# A helical minibinder against a rhodanese domain

The target is the rhodanese domain of tRNA 2-selenouridine synthase from Chromohalobacter salexigens. The binding site spans helices and neighboring loops, mixing hydrophobic patches with charged side chains.

Target sequence: ALLERPLIDVRAPVEFARGALPGAVNLPLMDDAERHAVGIRYKEAGQGAAIALGERLVDGDLKARRVAAWRAFAERHPDAVIYCFRGGLRSRIAQQWLQEAGITLPRIQGGWKAMRQCVNAEIE

The starting design, an 81-residue minibinder: SYLRLYLEIRGKYSHSELVEIHQQAFIAAIMRRLLEARAETSPERRAQMRANIYAAVNRFEELMAAGDLEGMARAIDEARQ

Folding the sequences together gives this model.
């Protein structure tokens, strides 16, 4: 089941500290400052602008290090799953960058509604 | 406590952002409870744990529908205990 699989939480550290799925390891796509800046850009100019800023902020050597951390975890845990909760954009980007590096991992999709369905299914 | 976190950040985020933050923390707490219930070997205790989880989720949805951010924060603390 999903709860028994290794989990990569790609949210910023402050988000992880507020509450994370049991057993998840935090391997952020963006640090707290980067996430804050991208969040402001999203509100001001929408998703496309936010993605562009994120790609500018997490680029080159920094991007390579973040992808390497995910790759190392995935090599140890080929059944791992990526998540970021809301909207799924950050987990989608992480999945894409890993795929470009030759590794395909699934991700949890959806927000509250999807997680509520998981709870209901577990109880039944 | 999660309630203290909420009181510290409530001036920094919009209502909808605070709802999302609360949802993420609540889901995390509930998933831990589900793992505990799954591990319980007594069928009677497991059934009660599952019933408690279901009630907590339903109550949280009621608080969310009411816009009761403080109530949601308290529900998160309860789910974590």
């Amino acid at each position: 089941a999903l709860l028994e699989r290794p989990l990569i939480d790609v949210r910023a550290p402050v988000e992880f500290a507020r509450g994370a799925l049991p057993g998840a390891v935090n391997l952020p796509l963006m640090d707290d400052a980067e996430r804050h800046a991208v969040g402001i850009r999203y509100k001001e100019a929408g998703q496309g602008a936010a993605i562009a800023l994120g790609e500018r902020l997490v680029d080159g050597d920094l991007k390579a290090r973040r992808v390497a951390a995910w790759r190392a975890f995935a090599e140890r845990h080929p059944d791992a799953v990526i998540y970021c909760f809301r909207g799924g954009l950050r987990s989608r980007i992480a999945q894409q960058w890993l795929q470009e590096a030759g590794i395909t991992l699934p991700r949890i999709q959806g927000g509250w509604k999807a997680m509520r369905q998981c709870v209901n299914a577990e109880i039944e | 406590s999660y309630l203290r976190l909420y009181l510290e950040i409530r001036g920094k985020y919009s209502h909808s952002e605070l709802v999302e933050i609360h949802q993420q923390a609540f889901i995390a707490a509930i998933m831990r409870r589900l793992l505990e219930a799954r591990a319980e070997t007594s069928p009677e205790r497991r059934a009660q744990m599952r019933a408690n989880i279901y009630a907590a989720v339903n109550r949280f949805e009621e608080l969310m529908a009411a816009g009761d951010l403080e109530g949601m924060a308290r529900a998160i603390d309860e789910a974590r205990q």

The binder meets the target mainly through its second and third helices. Each variant makes one swap in the baseline, the best design up to that point, and is compared with it. All structures and binding outcomes here are computed predictions, and none comes from an experiment.

## Helices 2 and 3 across the site

Swapping binder Arg50 to Tyr leaves the modelled interaction about as strong as before. On helix 3, the arginine rests against target Ile123, while the tyrosine lies against target Glu122 and hydrogen bonds to it. The exchange brings no clear gain, and the baseline stays as it is.

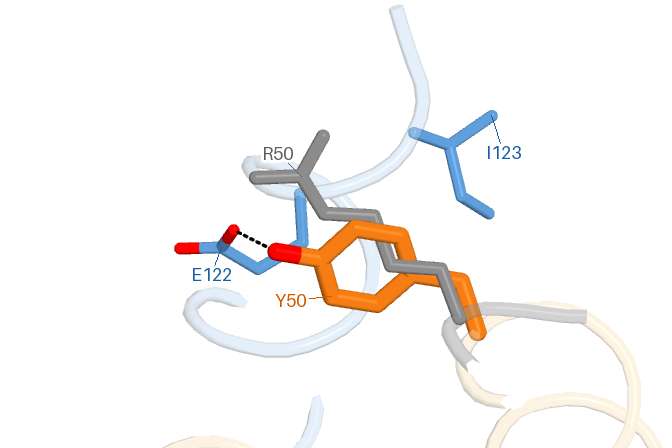
Binder Arg50 to Tyr beside target Glu122 and Ile123, with the old side chain in gray, the new one in orange and target residues in blue. These views use one predicted model apiece and draw its polar contacts as dashes; the discussion ignores those that don't recur across predictions.

Glu20 to Asp, on the binder's helix 2, is expected to make little difference. Both acids sit against target Arg86 and form a salt bridge with it. The pairing appears to tolerate a side chain one carbon shorter, and Glu20 stays.

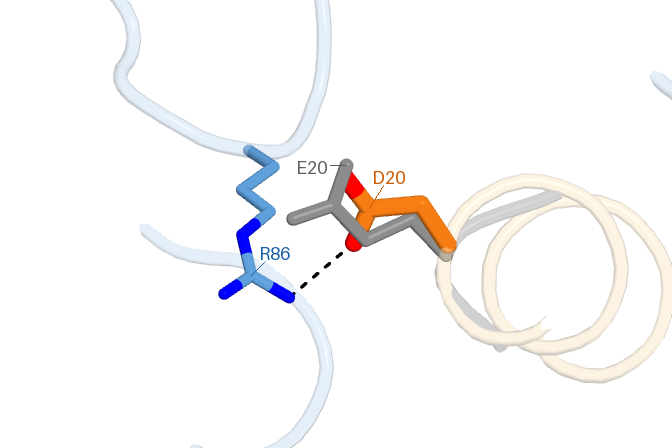
Binder Glu20 to Asp next to target Arg86.

With binder Ile27 to Met, the modelled interaction holds steady. This helix 2 isoleucine nestles among target Phe85, Trp112 and Met115. The longer, more flexible methionine keeps those hydrophobic partners and also reaches target Gly111, but the extra reach earns it no place in the baseline.

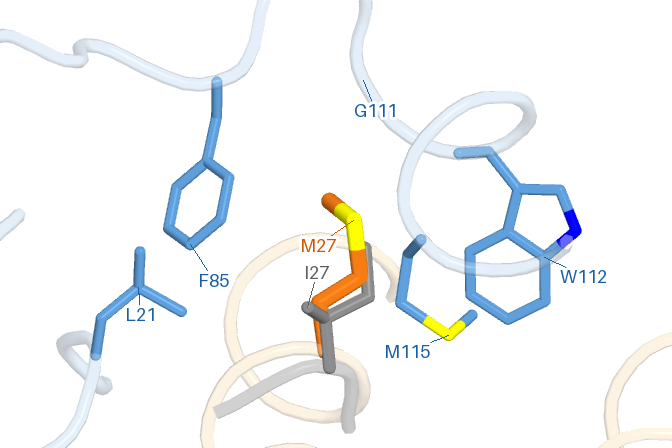
Binder Ile27 to Met among target Phe85, Gly111, Trp112 and Met115.

Next door on the binder, Ala28 to Leu is expected to hurt. Alanine's methyl group lies against the target loop at Gly19 and Ala20, and with leucine the binder can no longer be placed reliably. A branched side chain probably needs more room than this close approach allows, so the swap is dropped.

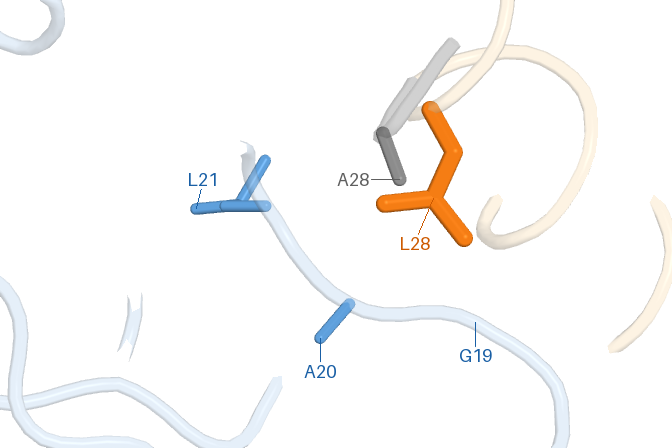
Binder Ala28 to Leu by target Gly19, Ala20 and Leu21.

## Aromatic residues at the edges

Changing binder Tyr2 to Phe has no appreciable effect on the modelled interaction. From helix 1, either ring only grazes target Arg18, which suggests that the tyrosine hydroxyl does little at the interface. Tyr2 remains.

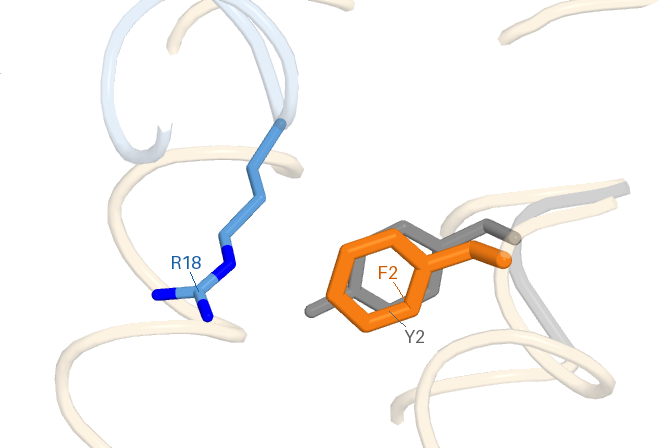
Binder Tyr2 to Phe near target Arg18.

The same chemistry on binder helix 3, Tyr54 to Phe, is expected to neither help nor hurt. Both rings lean on target Ile123, a nonpolar contact with no obvious need for a hydroxyl. The baseline keeps its tyrosine.

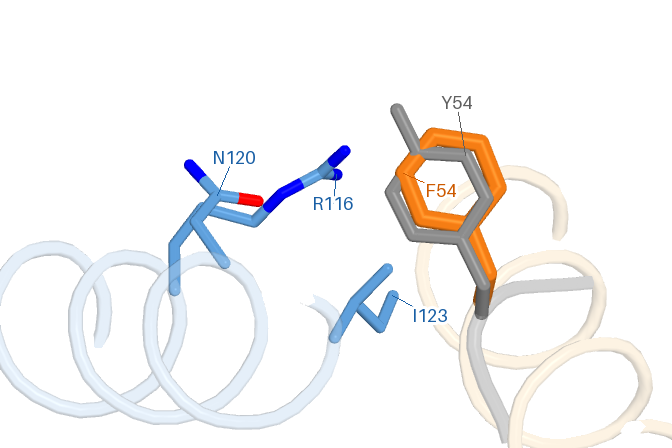
Binder Tyr54 to Phe with target Arg116, Asn120 and Ile123.

## The middle of helix 2

Binder Ala28 to Asn makes the modelled interaction much weaker. Alanine's fit against target Gly19 and Ala20 gives way to a complex with no dependable arrangement, and the swap is discarded. Polar asparagine and nonpolar leucine both fare poorly, so size is the likely shared problem. Burying an amide without hydrogen bond partners may add to the cost.

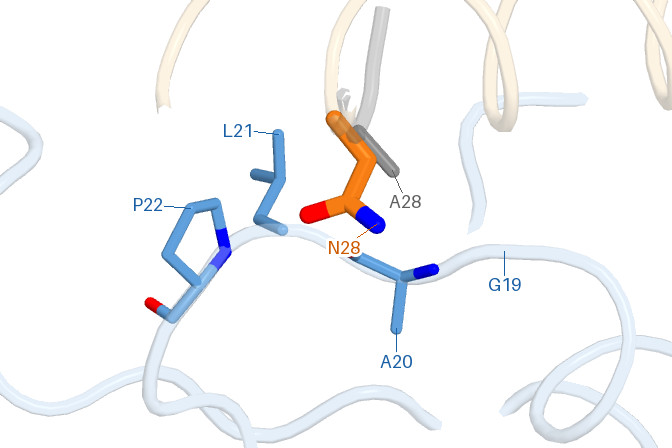
Binder Ala28 to Asn alongside the target loop from Gly19 to Pro22.

After binder Ile27 to Thr, the modelled interaction is essentially unchanged. The smaller threonine still touches target Phe85 and Met115 but loses Trp112, while binder Val57 gains a contact with target Val119. These shifts may offset each other, and Ile27 stays.

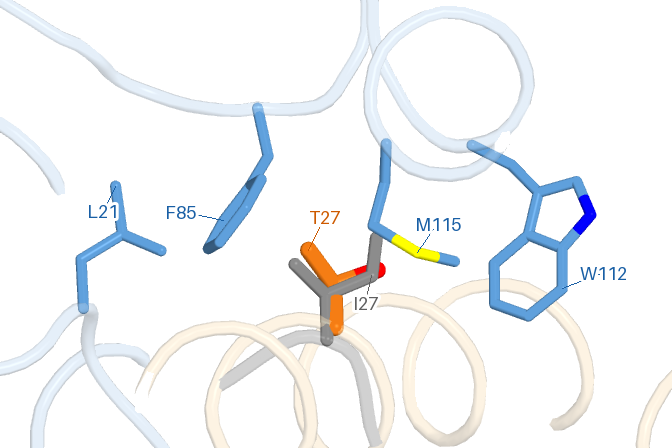
Binder Ile27 to Thr amid target Leu21, Phe85, Trp112 and Met115.

Binder Gln24 to Glu makes the modelled interaction stronger. Glutamine hydrogen bonds to target Arg11 and rests on target Phe85. Glutamate, almost identical in shape, keeps the ring contact and turns the hydrogen bond into a salt bridge. Its negative charge also comes close to target Glu15, but attraction to the arginine seems to outweigh that repulsion. This variant becomes the baseline.

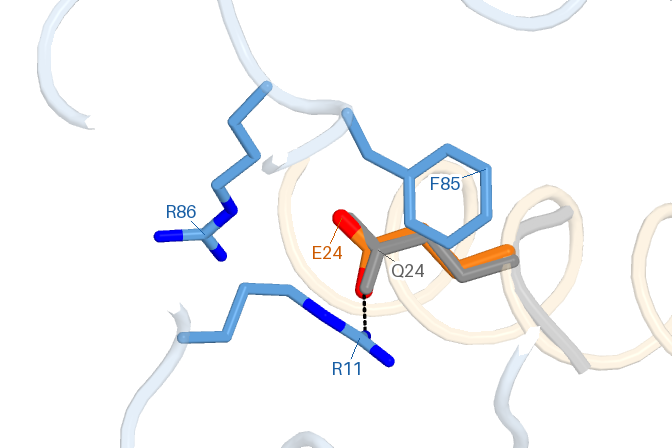
Binder Gln24 to Glu facing target Arg11, Phe85 and Arg86.

On that baseline, binder Ile27 to Gln is expected to hurt. Isoleucine here touches target Phe85, Gly111, Trp112 and Met115. Glutamine keeps the hydrophobic neighbors and hydrogen bonds to the Gly111 backbone. Elsewhere, binder Arg32 and Val57 pick up target Pro22 and Val119 respectively, but binder Met31 loses its hold on target Pro22, Met115 and Cys118.

Threonine is tolerated at position 27 in the starting design, so polarity alone is an unlikely explanation. Accommodating the longer amide may instead disturb Met31, one turn along the helix. Ile27 is retained.

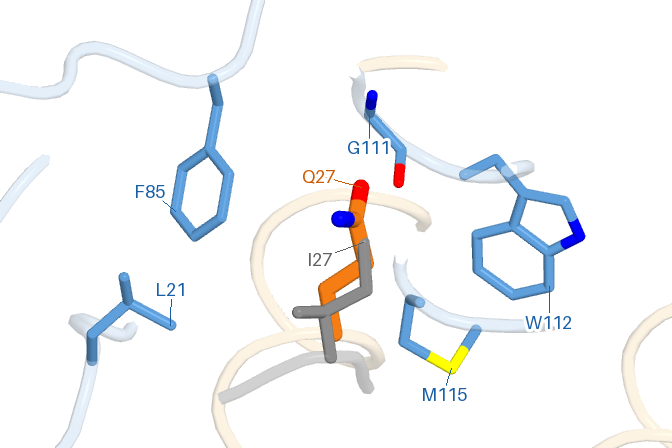
Binder Ile27 to Gln with target Phe85, Gly111, Trp112 and Met115.

## Helix 3 and the end of the target chain

Binder Arg50 to Tyr, tried now with Glu24 in place, is expected to help. In this baseline the arginine lies against target Glu122, forming a salt bridge with it and a hydrogen bond to its backbone. Tyrosine gives up the charge pairing but hydrogen bonds to Glu122 and lays its ring across both that residue and target Ile123.

The broader contact may account for the gain, though it is unclear why the swap is neutral in the starting design and useful here. A swap's predicted value can depend on the rest of the sequence. Tyr50 joins Glu24 in the baseline.

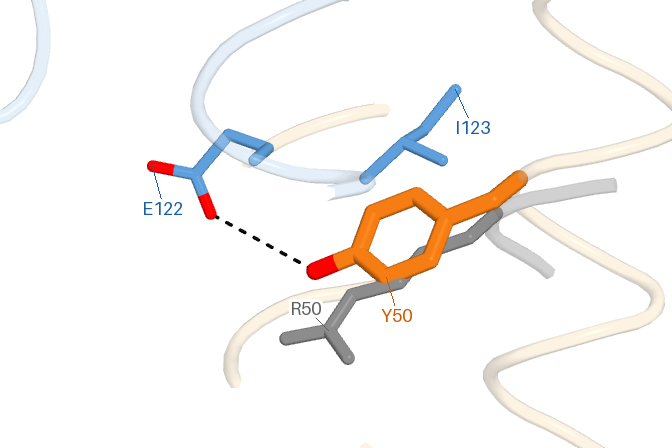
Binder Arg50 to Tyr against target Glu122 and Ile123.

## Around the target's Arg18 to Pro22 loop

With binder Ala28 to Gly, the modelled interaction gets stronger. Alanine presses on target Gly19 and Ala20, whereas glycine only brushes Ala20 and Pro22, and binder Gln23 now meets target Trp112. Glycine usually costs a helix some stability, but removing the methyl group may let this one settle better against the target. That reading also fits the leucine and asparagine variants. Gly28 is carried forward.

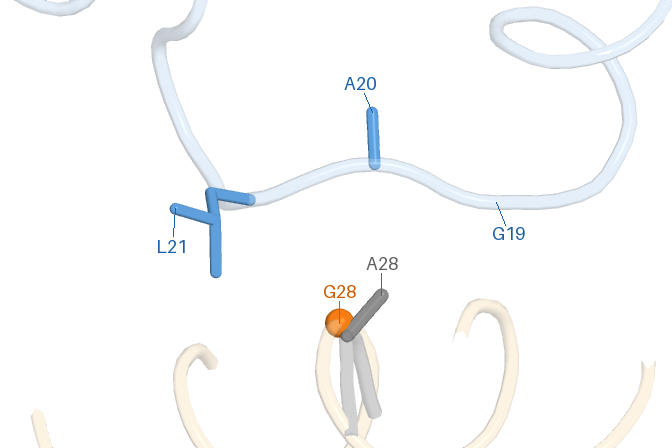
Binder Ala28 to Gly opposite target Gly19, Ala20 and Leu21.

Tyr13 to His, in a binder loop, leaves the modelled interaction where it is. The tyrosine hydrogen bonds to target Arg18 in the starting design but only skims it in the current baseline, and histidine does the same. There seems to be little contact at stake, and Tyr13 stays.

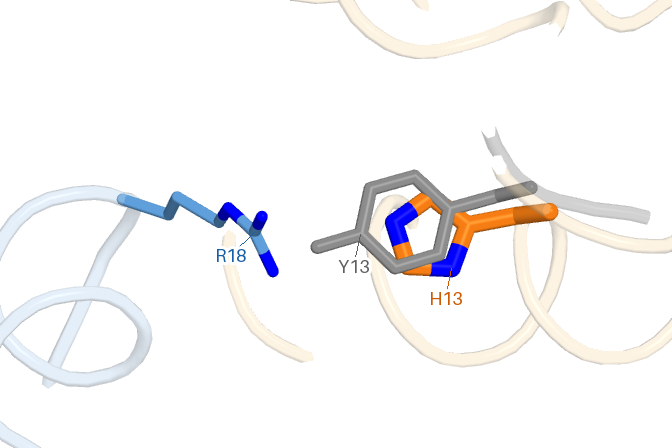
Binder Tyr13 to His close to target Arg18.

Little change is expected from binder Arg4 to Ser. Neither side chain makes lasting contact with the target from this spot on helix 1, which probably explains why removing a positive charge matters so little. The baseline keeps Arg4.

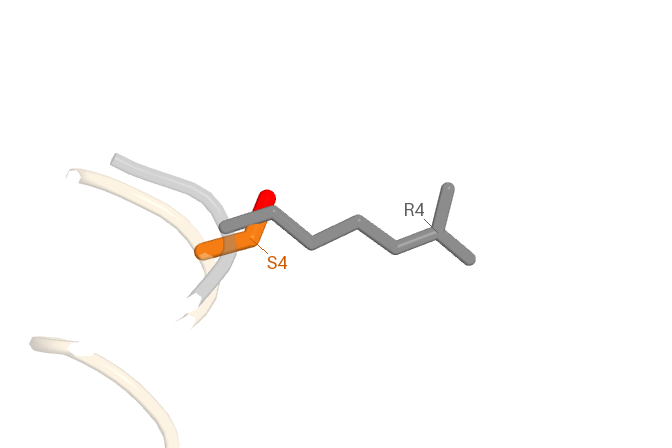
Binder Arg4 to Ser, with no target residue near enough to draw.

The modelled interaction gets weaker with Ile21 to Tyr on binder helix 2. Both residues lie against target Arg18, so the contacts do not explain the loss. The larger, rigid ring may be harder to accommodate, and the swap is left behind.

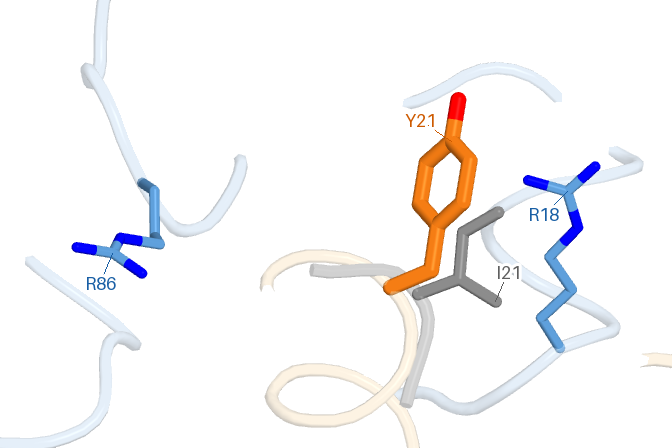
Binder Ile21 to Tyr with target Arg18 and Arg86.

Farther along that helix, binder Arg32 to Ile is expected to hurt badly. Arginine rests against target Pro22, but the isoleucine variant yields no trustworthy placement on the target. A short, branched side chain may be unable to follow the proline ring as arginine's flexible stem can, or the charge may matter. The cause remains uncertain, and Arg32 is kept.

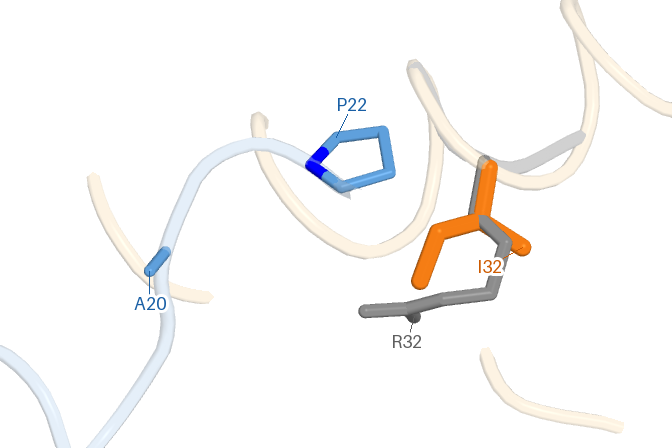
Binder Arg32 to Ile near target Ala20 and Pro22, with the variant overlaid on the earlier design's pose.

## Helix 2 beside target Arg86

Swapping binder Glu20 to Tyr makes the modelled interaction far weaker. Glutamate lies along target Arg86 and forms a salt bridge, while tyrosine hardly reaches it. Binder Met31 also loses target Cys118, although binder Tyr54 gains target Val119. Since aspartate is tolerated here, the missing negative charge is a likely cause, perhaps compounded by the ring's bulk. Glu20 stays.

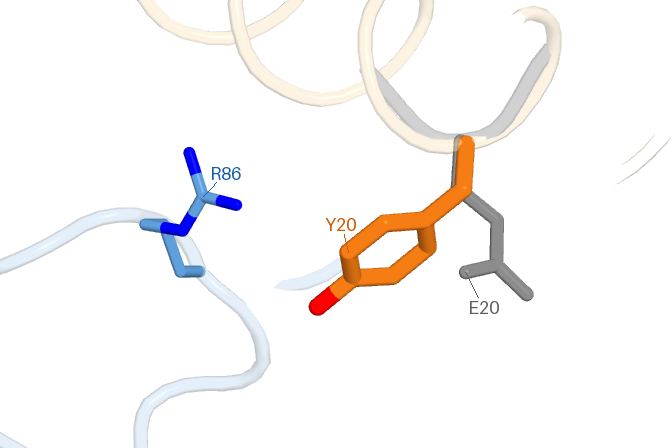
Binder Glu20 to Tyr beside target Arg86, with the old binder overlaid on the new pose.

## The whole interface

The best design combines Gln24 to Glu, Arg50 to Tyr and Ala28 to Gly. Its modelled interaction is much stronger than the starting design's, and its interface is predicted with confidence.

Final sequence: SYLRLYLEIRGKYSHSELVEIHQEAFIGAIMRRLLEARAETSPERRAQMYANIYAAVNRFEELMAAGDLEGMARAIDEARQ

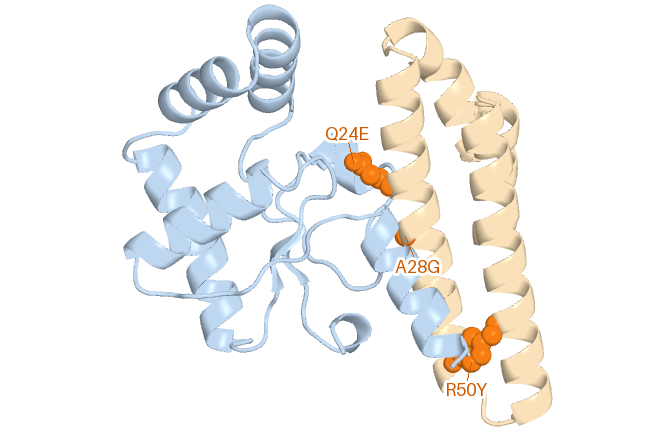
The final complex, with the target in pale blue, the binder in pale orange and side chains that differ from the start as orange spheres.

The predictions favor a hydrophobic center flanked by matched charges. Binder Ile27, Met31, Leu34 and Leu35 cover the nonpolar stretch from target Phe85 to Leu3, while binder Phe26, Phe60 and Met64 gather around target Trp112. Binder Glu17, Arg38 and Glu61 add salt bridges. Of these binder positions only 27 is varied, so the case for the others rests on their modelled contacts.

Facing target Arg11 and Arg86, the predictions favor acids: Glu or Asp at binder position 20 and Glu at 24. Position 28 does best with glycine against the target loop, and position 27 accepts Ile, Met or Thr. With Glu24 present, tyrosine is preferred at 50, beside target Glu122. The swaps tried at binder positions 2, 4, 13 and 54 make little predicted difference.

The changes to avoid in the binder, as modelled, are side chains larger than alanine at 28, glutamine at 27, tyrosine at 20 or 21, and isoleucine in place of Arg32.